The target is a CRM domain-containing protein: MTDADLRAEAHDLDVTVWVGKGGIEPVIDECNDQLAARDLVKVKFLRAARGGTTVEDLAEDLAEATSADLIETRGNTAVLHR

The starting binder is a nanobody, numbered sequentially along its chain: EVQLVESGGRLVRTGGSLRLSCAASGFTVSTTSIGWFRQAPGKEREVVAAISAGKGITTHASFVKGRFTISRDNAKNTVYLQMNSLKPEDTAVYYCAALIERRGGPDNYDEYWGQGTQVTVSS

Structure prediction before any mutation:
Amino acid sequence: MTDADLRAEAHDLDVTVWVGKGGIEPVIDECNDQLAARDLVKVKFLRAARGGTTVEDLAEDLAEATSADLIETRGNTAVLHR
Amino acid sequence: EVQLVESGGRLVRTGGSLRLSCAASGFTVSTTSIGWFRQAPGKEREVVAAISAGKGITTHASFVKGRFTISRDNAKNTVYLQMNSLKPEDTAVYYCAALIERRGGPDNYDEYWGQGTQVTVSS
Repeated sequence: MTDADLRAEAHDLDVTVWVGKGGIEPVIDECNDQLAARDLVKVKFLRAARGGTTVEDLAEDLAEATSADLIETRGNTAVLHR
Repeated sequence: EVQLVESGGRLVRTGGSLRLSCAASGFTVSTTSIGWFRQAPGKEREVVAAISAGKGITTHASFVKGRFTISRDNAKNTVYLQMNSLKPEDTAVYYCAALIERRGGPDNYDEYWGQGTQVTVSS
């Protein structure tokens, strides 16, 4: 799958993981399960999650915790690929 | 007007079951990502479960996995949270929220929240 193909597929994904005030920790296991079942996972970082940090930092932390690649961030969402 | 109204919260005993409802208006639940959250006294609001737009892919926080189930009824434009094996630590105000795409392009969502319904689990 080319990089252009991944980005096109990412644009059509629905959000399936929400990160709130508790940060990424409560959702790591669910994100792992989704990445095992699907090539791409779109995550929404709620307004409460972004206090004192950035979407980019949270997305990088989540990608690392799930052993995934961060494909892009946009509109307070991120797409992960394993 | 986008509106979310939670109902069904009440006092239940440990080990009991309860189903919460989130009635939606001003948008269609089948095309909208919707989630349940809770806020216990003195704690931050935390995600409990979510259901995706379209395919209805569900997620559950690790602390409720196996006990709570999110679902939706598209005909009634309503999302549910089935809560089983309730524990005192599940005591909280439960909120539903929706991600509504605003103008300005994809992945730009406004977060709409209901006013909450109180669940109290006694020993």

All structures and effects on binding described here come from computational prediction, not from laboratory measurement.

## Step 1: Position 52

Problem: For binding to the target, is leucine in place of the binder's Ser52 an upgrade or a downgrade?

Solution: A large predicted downgrade, so the starting design remains the running best. Ser52, in the CDR2 loop, rests against target Thr16. Leucine replaces its small hydroxyl side chain with a branched hydrocarbon, but the variant has no reliable modelled placement on the target, leaving the cause unclear.

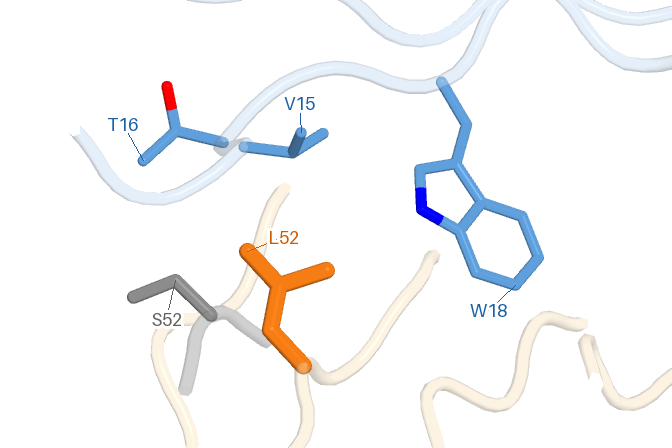
Leucine (orange) in place of Ser52 (gray), with target Val15, Thr16 and Trp18 in blue. Only one of the repeated predictions is pictured each time, with dashes for its possible hydrogen bonds; the text counts only contacts that most of the models share.

## Step 2: Position 99

Problem: Does valine in place of Leu99, in CDR3, make a better or a worse binder?

Solution: A worse binder, by prediction. Leu99 lies against target Val15, Trp18 and Lys44, and with valine the binding arrangement becomes uncertain. Valine is also hydrophobic but is shorter, so it may not reach across that patch.

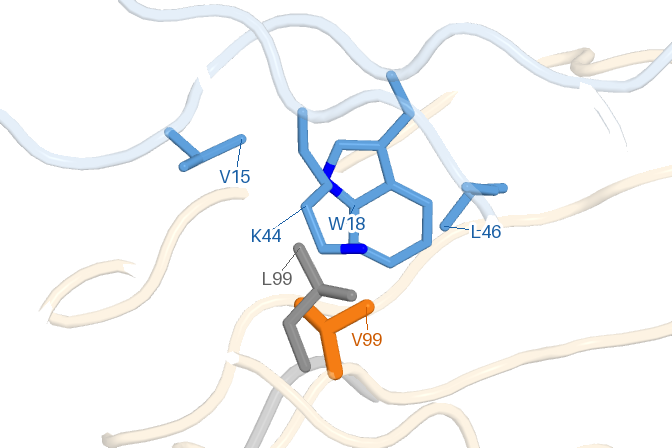
Valine in place of Leu99, near target Val15, Trp18, Lys44 and Leu46.

## Step 3: Position 99

Problem: Does glutamate in place of the binder's Leu99 raise, lower or preserve binding?

Solution: It lowers predicted binding sharply. Glutamate could in principle pair with target Lys44, yet no dependable complex emerges. Burying a charge beside target Val15 and Trp18 probably costs more than such a pair would repay.

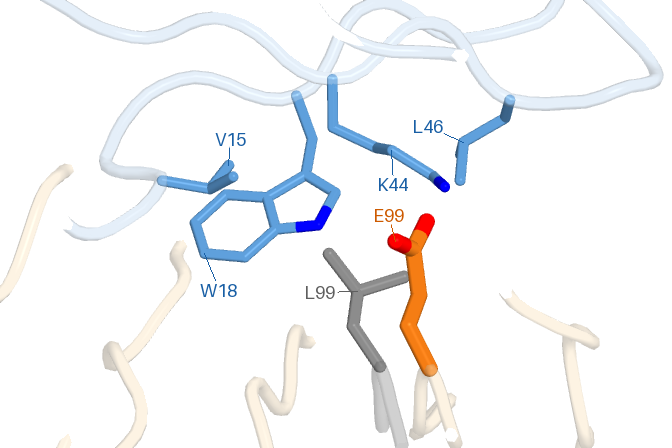
Glutamate in place of Leu99, near target Val15, Trp18, Lys44 and Leu46.

## Step 4: Position 99

Problem: Should we expect tyrosine in place of the binder's Leu99 to leave binding intact, or alter it?

Solution: Expect it to become much worse. The model cannot settle on a position for this variant. Tyrosine's rigid ring and polar tip may fit poorly where leucine meets target Trp18.

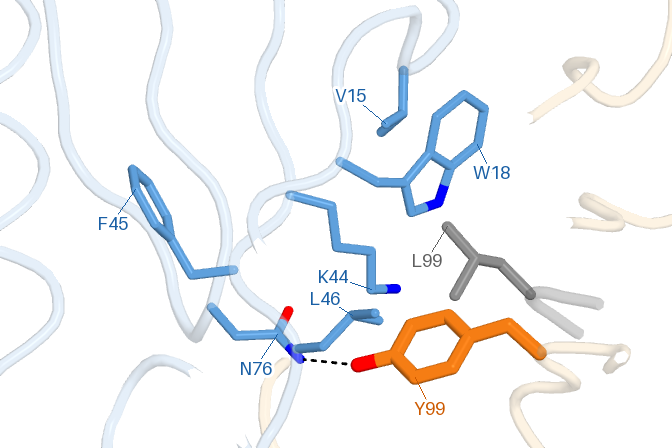
Tyrosine in place of Leu99, with target residues including Trp18, Lys44 and Phe45.

## Step 5: Position 106

Problem: Relative to the running best, what is the expected outcome of glutamate in place of the binder's Pro106?

Solution: Likely comparable, and proline stays. This CDR3 residue only grazes target Arg74, and glutamate likewise just brushes Arg74 and Gly75. Opposite charges are nearby, but no salt bridge forms.

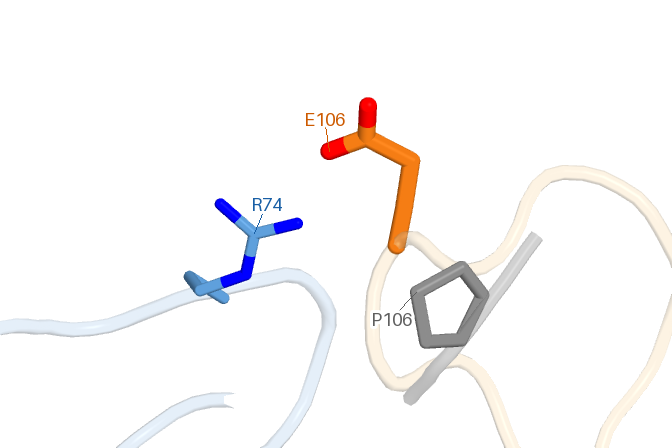
Glutamate in place of Pro106 near target Arg74, with the old binder overlaid on the new pose.

## Step 6: Position 53

Problem: Is arginine in place of Ala53, in the binder's CDR2, an upgrade or a downgrade?

Solution: Neither; it is a predicted sideways move and is not kept. Alanine hardly reaches target Asp14, whereas arginine lies against it and forms a salt bridge. Meanwhile, binder Ser33 loses its hydrogen bond to the backbone of target Val15, which may offset the gain.

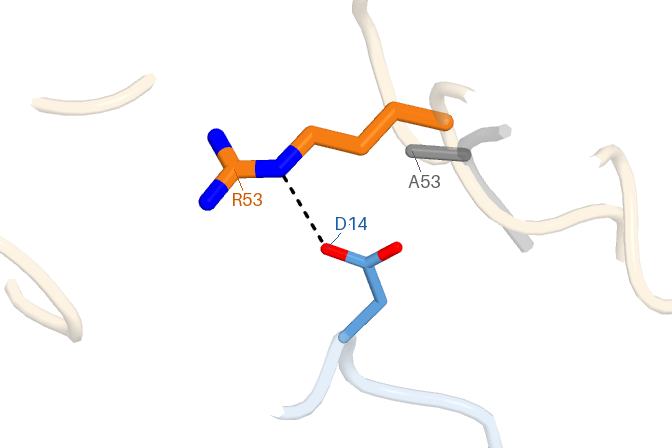
Arginine in place of Ala53, beside target Asp14.

## Step 7: Position 59

Problem: Would you judge the binder better or worse with alanine in place of Thr59, in CDR2?

Solution: Better, by prediction, and this becomes the running best. Both side chains contact target Glu30. Binder Ser33 switches its hydrogen bond from the target's Val15 backbone to Trp18, and binder Leu99 loses contact with Val15. Removing threonine's branch may let the binder settle differently, though the contact at 59 does not itself explain the gain.

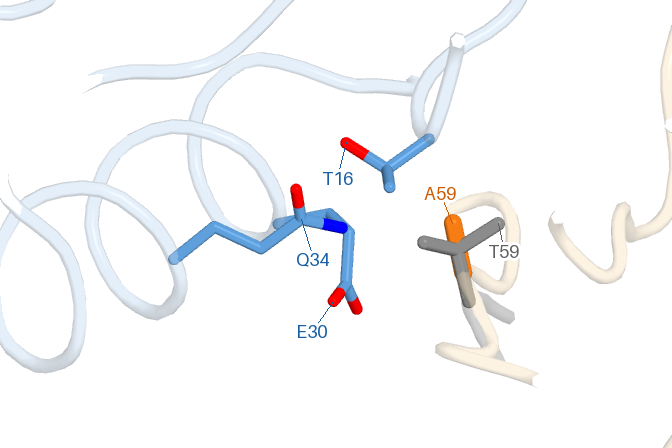
Alanine in place of Thr59, near target Thr16, Glu30 and Gln34.

## Step 8: Position 99

Problem: Is binding raised, lowered or preserved by proline in place of the binder's Leu99?

Solution: It is predicted to fall steeply. Leucine now sits against target Trp18 and Lys44, while the proline variant finds no convincing fit. Proline has little reach and constrains the backbone, so it may both remove that packing and distort CDR3.

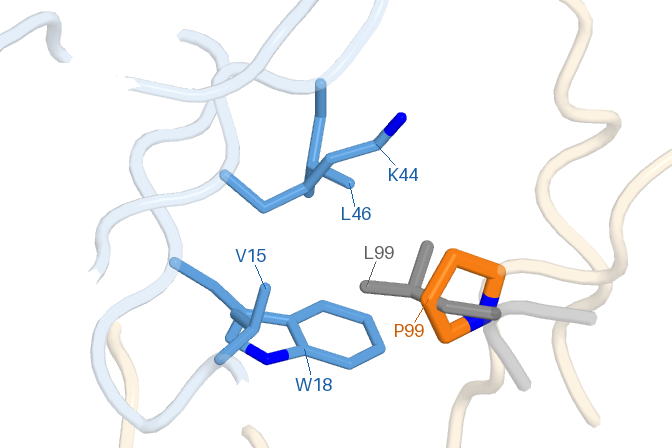
Proline in place of Leu99, near target Val15, Trp18, Lys44 and Leu46.

## Step 9: Positions 50 and 107

Problem: Should binding stay intact with lysine in place of the binder's Ala50 and glycine in place of its Asp107?

Solution: No, it is expected to worsen greatly, with no trustworthy complex. Ala50 in CDR2 touches target Trp18, where a long, charged lysine may be hard to accommodate. Asp107 in CDR3 forms salt bridges with target Lys42 and Arg74, which glycine cannot make. Either change could be responsible.

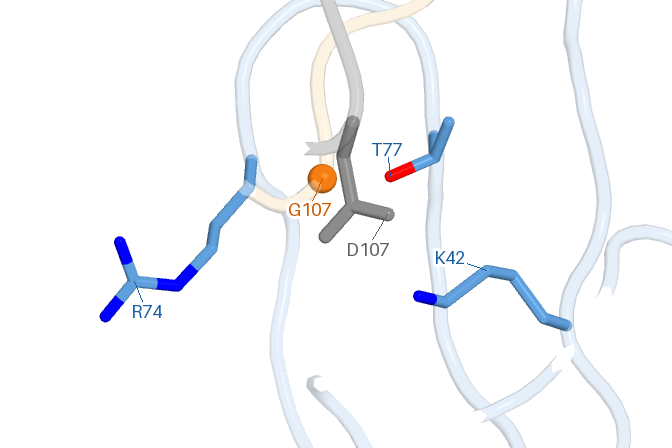
Glycine in place of Asp107, near target Lys42, Arg74 and Thr77.

## Step 10: Positions 35 and 57

Problem: How should a binder with methionine in place of Gly35 and glutamate in place of Ile57 compare with the running best?

Solution: Its predicted binding is severely impaired, and its placement is uncertain. Gly35 in CDR1 just skims target Trp18, and methionine may crowd that space. Ile57 in CDR2 leans on target Thr16 and Arg38, packing that glutamate may not reproduce. The two effects cannot be separated.

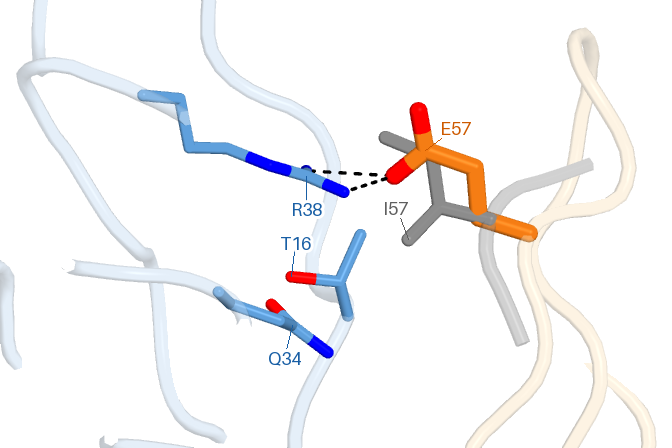
Glutamate in place of Ile57, near target Thr16, Gln34 and Arg38.

## Step 11: Positions 55 and 111

Problem: Is the binder upgraded or downgraded by aspartate in place of Lys55 together with lysine in place of Glu111?

Solution: Heavily downgraded, in a prediction that yields no clear binding arrangement. Lys55 in CDR2 has no consistent target contact, but Glu111 in CDR3 touches target Leu46 and hydrogen-bonds to the Arg47 backbone. A positive charge near target Lys44 and Arg47 is a plausible cause, though it is not tested alone.

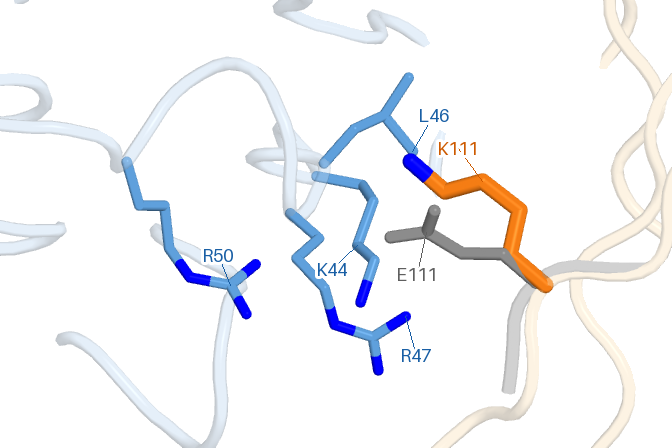
Lysine in place of Glu111, overlaid on the earlier design's pose, near target Lys44, Leu46, Arg47 and Arg50.

## Step 12: Positions 52 and 57

Problem: Do aspartate in place of Ser52 and phenylalanine in place of Ile57 make the binder better or worse?

Solution: Worse, as modelled. Phe57 keeps isoleucine's contacts with target Thr16 and Arg38. Asp52 still touches Thr16 but also presses against target Asp14, and the like charges probably repel.

Elsewhere, binder Ser33 loses its hydrogen bond to target Trp18. Gains such as a salt bridge from binder Glu111 to target Lys44 do not compensate, and neither change can be blamed alone.

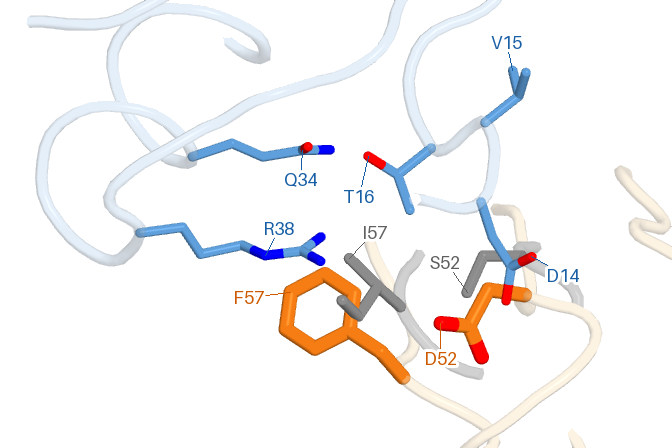
Aspartate in place of Ser52 and phenylalanine in place of Ile57, near target Asp14, Thr16 and Arg38.

## Step 13: Position 111

Problem: Does aspartate in place of the binder's Glu111 raise, lower or preserve binding?

Solution: It lowers computed binding. Aspartate keeps the charge and the contact with target Leu46, but loses the hydrogen bond to the Arg47 backbone. A few contacts appear elsewhere without rescuing it, suggesting that glutamate's extra carbon supplies useful reach.

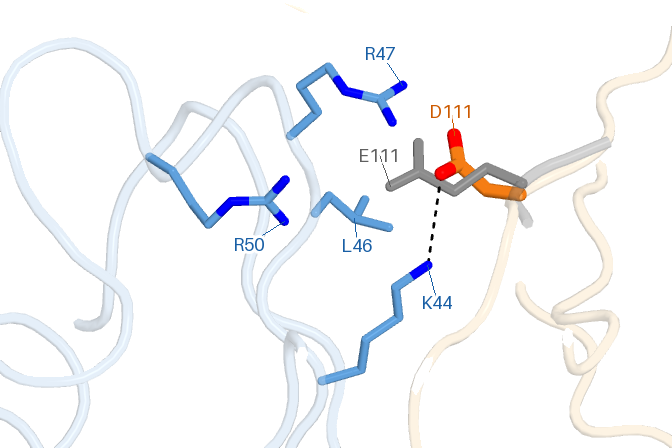
Aspartate in place of Glu111, near target Lys44, Leu46, Arg47 and Arg50.

## Step 14: Position 111

Problem: Should we expect alanine in place of the binder's Glu111 to leave binding intact, or alter it?

Solution: Expect a turn for the worse. Alanine holds on to neither target Leu46 nor Arg47. Binder Asp107 and Tyr109 gain backbone hydrogen bonds to target Asn76 and Lys44, respectively, but these apparently cannot replace the glutamate.

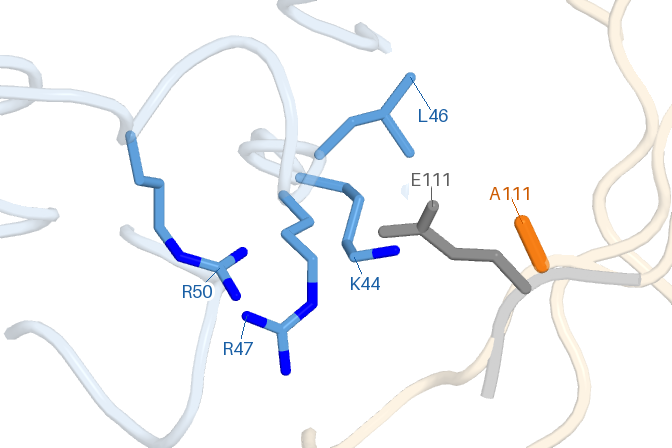
Alanine in place of Glu111, near target Lys44, Leu46, Arg47 and Arg50.

## Step 15: Position 57

Problem: Against the running best, what outcome is expected from aspartate in place of the binder's Ile57?

Solution: Predicted binding is impaired. Aspartate forms a salt bridge with target Arg38 but gives up isoleucine's packing against Thr16 and Arg38, and binder Ser33 loses its hydrogen bond to target Trp18. Nonpolar contact seems worth more here than a charge pair.

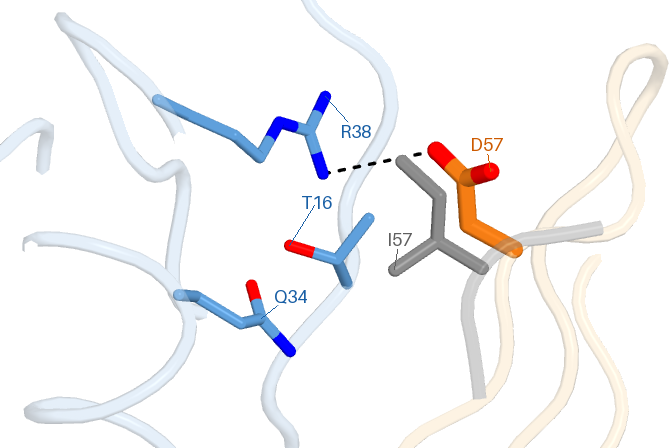
Aspartate in place of Ile57, near target Thr16, Gln34 and Arg38.

## Step 16: Position 34

Problem: Is threonine in place of Ile34, in the binder's CDR1, an upgrade or a downgrade?

Solution: A predicted upgrade, which joins Ala59 in the running best. Both residues make only glancing contact with target Trp18, so the contacts do not explain the result. The smaller side chain may act indirectly, through the nanobody's own packing.

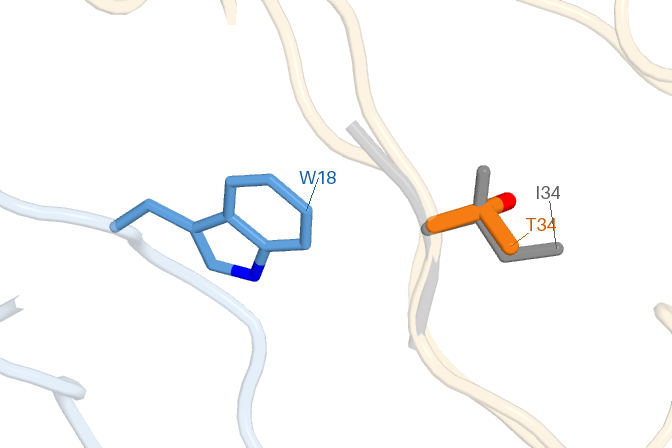
Threonine in place of Ile34, near target Trp18.

## Step 17: Position 54

Problem: Does arginine in place of Gly54, in CDR2, make a better or a worse binder?

Solution: Neither; predicted binding stays comparable, and glycine is retained. Glycine scarcely meets target Asp14, while arginine forms a salt bridge with it. As at position 53, this brings no net benefit, perhaps because water competes for both charges.

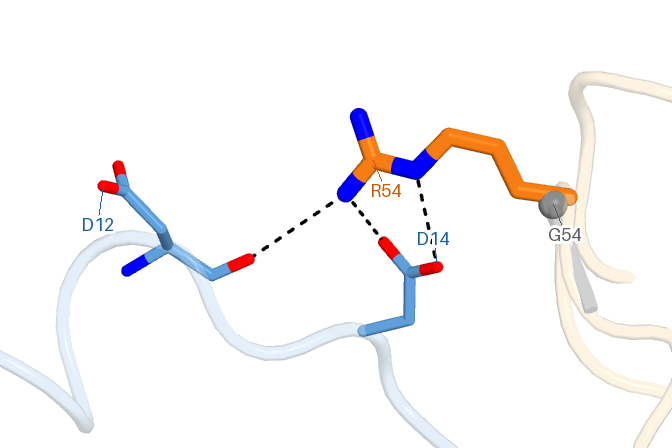
Arginine in place of Gly54, near target Asp12 and Asp14.

## Step 18: Position 34

Problem: Will phenylalanine in place of the binder's Thr34 raise, lower or preserve binding?

Solution: It lowers modelled binding greatly, so threonine stays. Phenylalanine also only brushes target Trp18, but binder Val47 loses its contact with that ring. The added bulk may displace neighbouring parts of the binding surface.

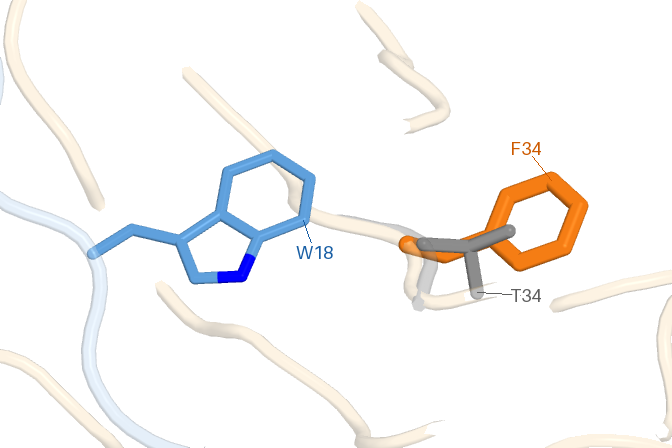
Phenylalanine in place of Thr34, near target Trp18.

## Step 19: Positions 52 and 59

Problem: Should phenylalanine in place of the binder's Ser52, with glutamine in place of its Ala59, leave binding intact or alter it?

Solution: Expect it to improve, and both changes are kept. Where serine meets only target Thr16, Phe52 spreads over Val15, Thr16, Val17 and Trp18. Its flat ring may suit this stretch in a way that leucine does not. Gln59 retains alanine's contacts with target Val17 and Glu30, and adds packing against Trp18 and a hydrogen bond to its backbone.

Other contacts shift too: binder His60 gains a backbone hydrogen bond to target Glu30, and binder Glu101 a salt bridge with target Lys44, while binder Ile57 leaves target Arg38. The credit belongs to the pair, since neither change is tried alone.

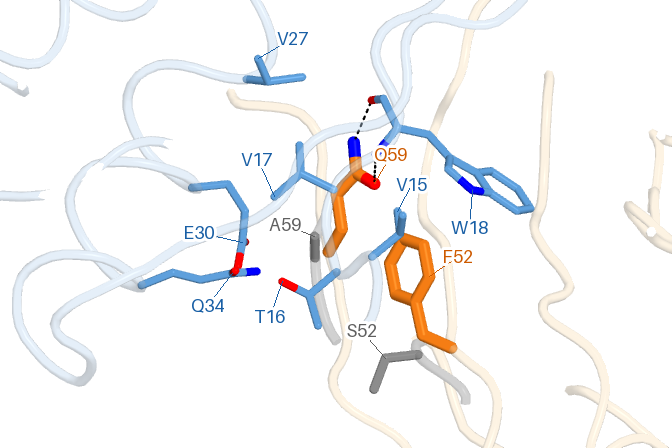
Phenylalanine in place of Ser52 and glutamine in place of Ala59, near target Val15 through Trp18 and Glu30.

## What the predictions favor

The best design overall carries Thr34, Phe52 and Gln59, and is predicted to bind far better than the start: EVQLVESGGRLVRTGGSLRLSCAASGFTVSTTSTGWFRQAPGKEREVVAAIFAGKGITQHASFVKGRFTISRDNAKNTVYLQMNSLKPEDTAVYYCAALIERRGGPDNYDEYWGQGTQVTVSS

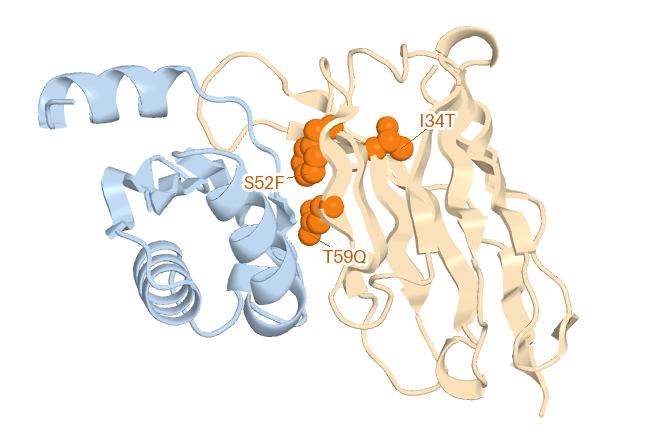
The whole final complex, with the target pale blue, the binder pale orange and side chains that differ from the start as orange spheres.

The predictions favor a binder that surrounds target Trp18, here with Ser33, Phe37, Ala50, Phe52, Gln59 and Leu99. An aromatic ring at binder position 52 works together with a long amide at 59 that reaches the target's backbone. Position 99 prefers leucine to every alternative tried, 57 suits a hydrophobic side chain against target Thr16, and 34 does best with the small threonine.

Polar contacts border this core. Binder position 111 favors glutamate's length and charge, ending in a salt bridge with target Arg47. Binder Glu101 and Lys65 pair with target Lys44 and Asp33, respectively, and binder Asp107 hydrogen-bonds to target Asn76.

The predictions argue against replacing Leu99, shortening Glu111, adding bulk at 34 or trading the packing at 57 for a charge. Paired changes also suggest caution with long side chains at 35 and 50, an acid at 52, glycine at 107 and lysine at 111. New salt bridges to target Asp14 bring no predicted gain.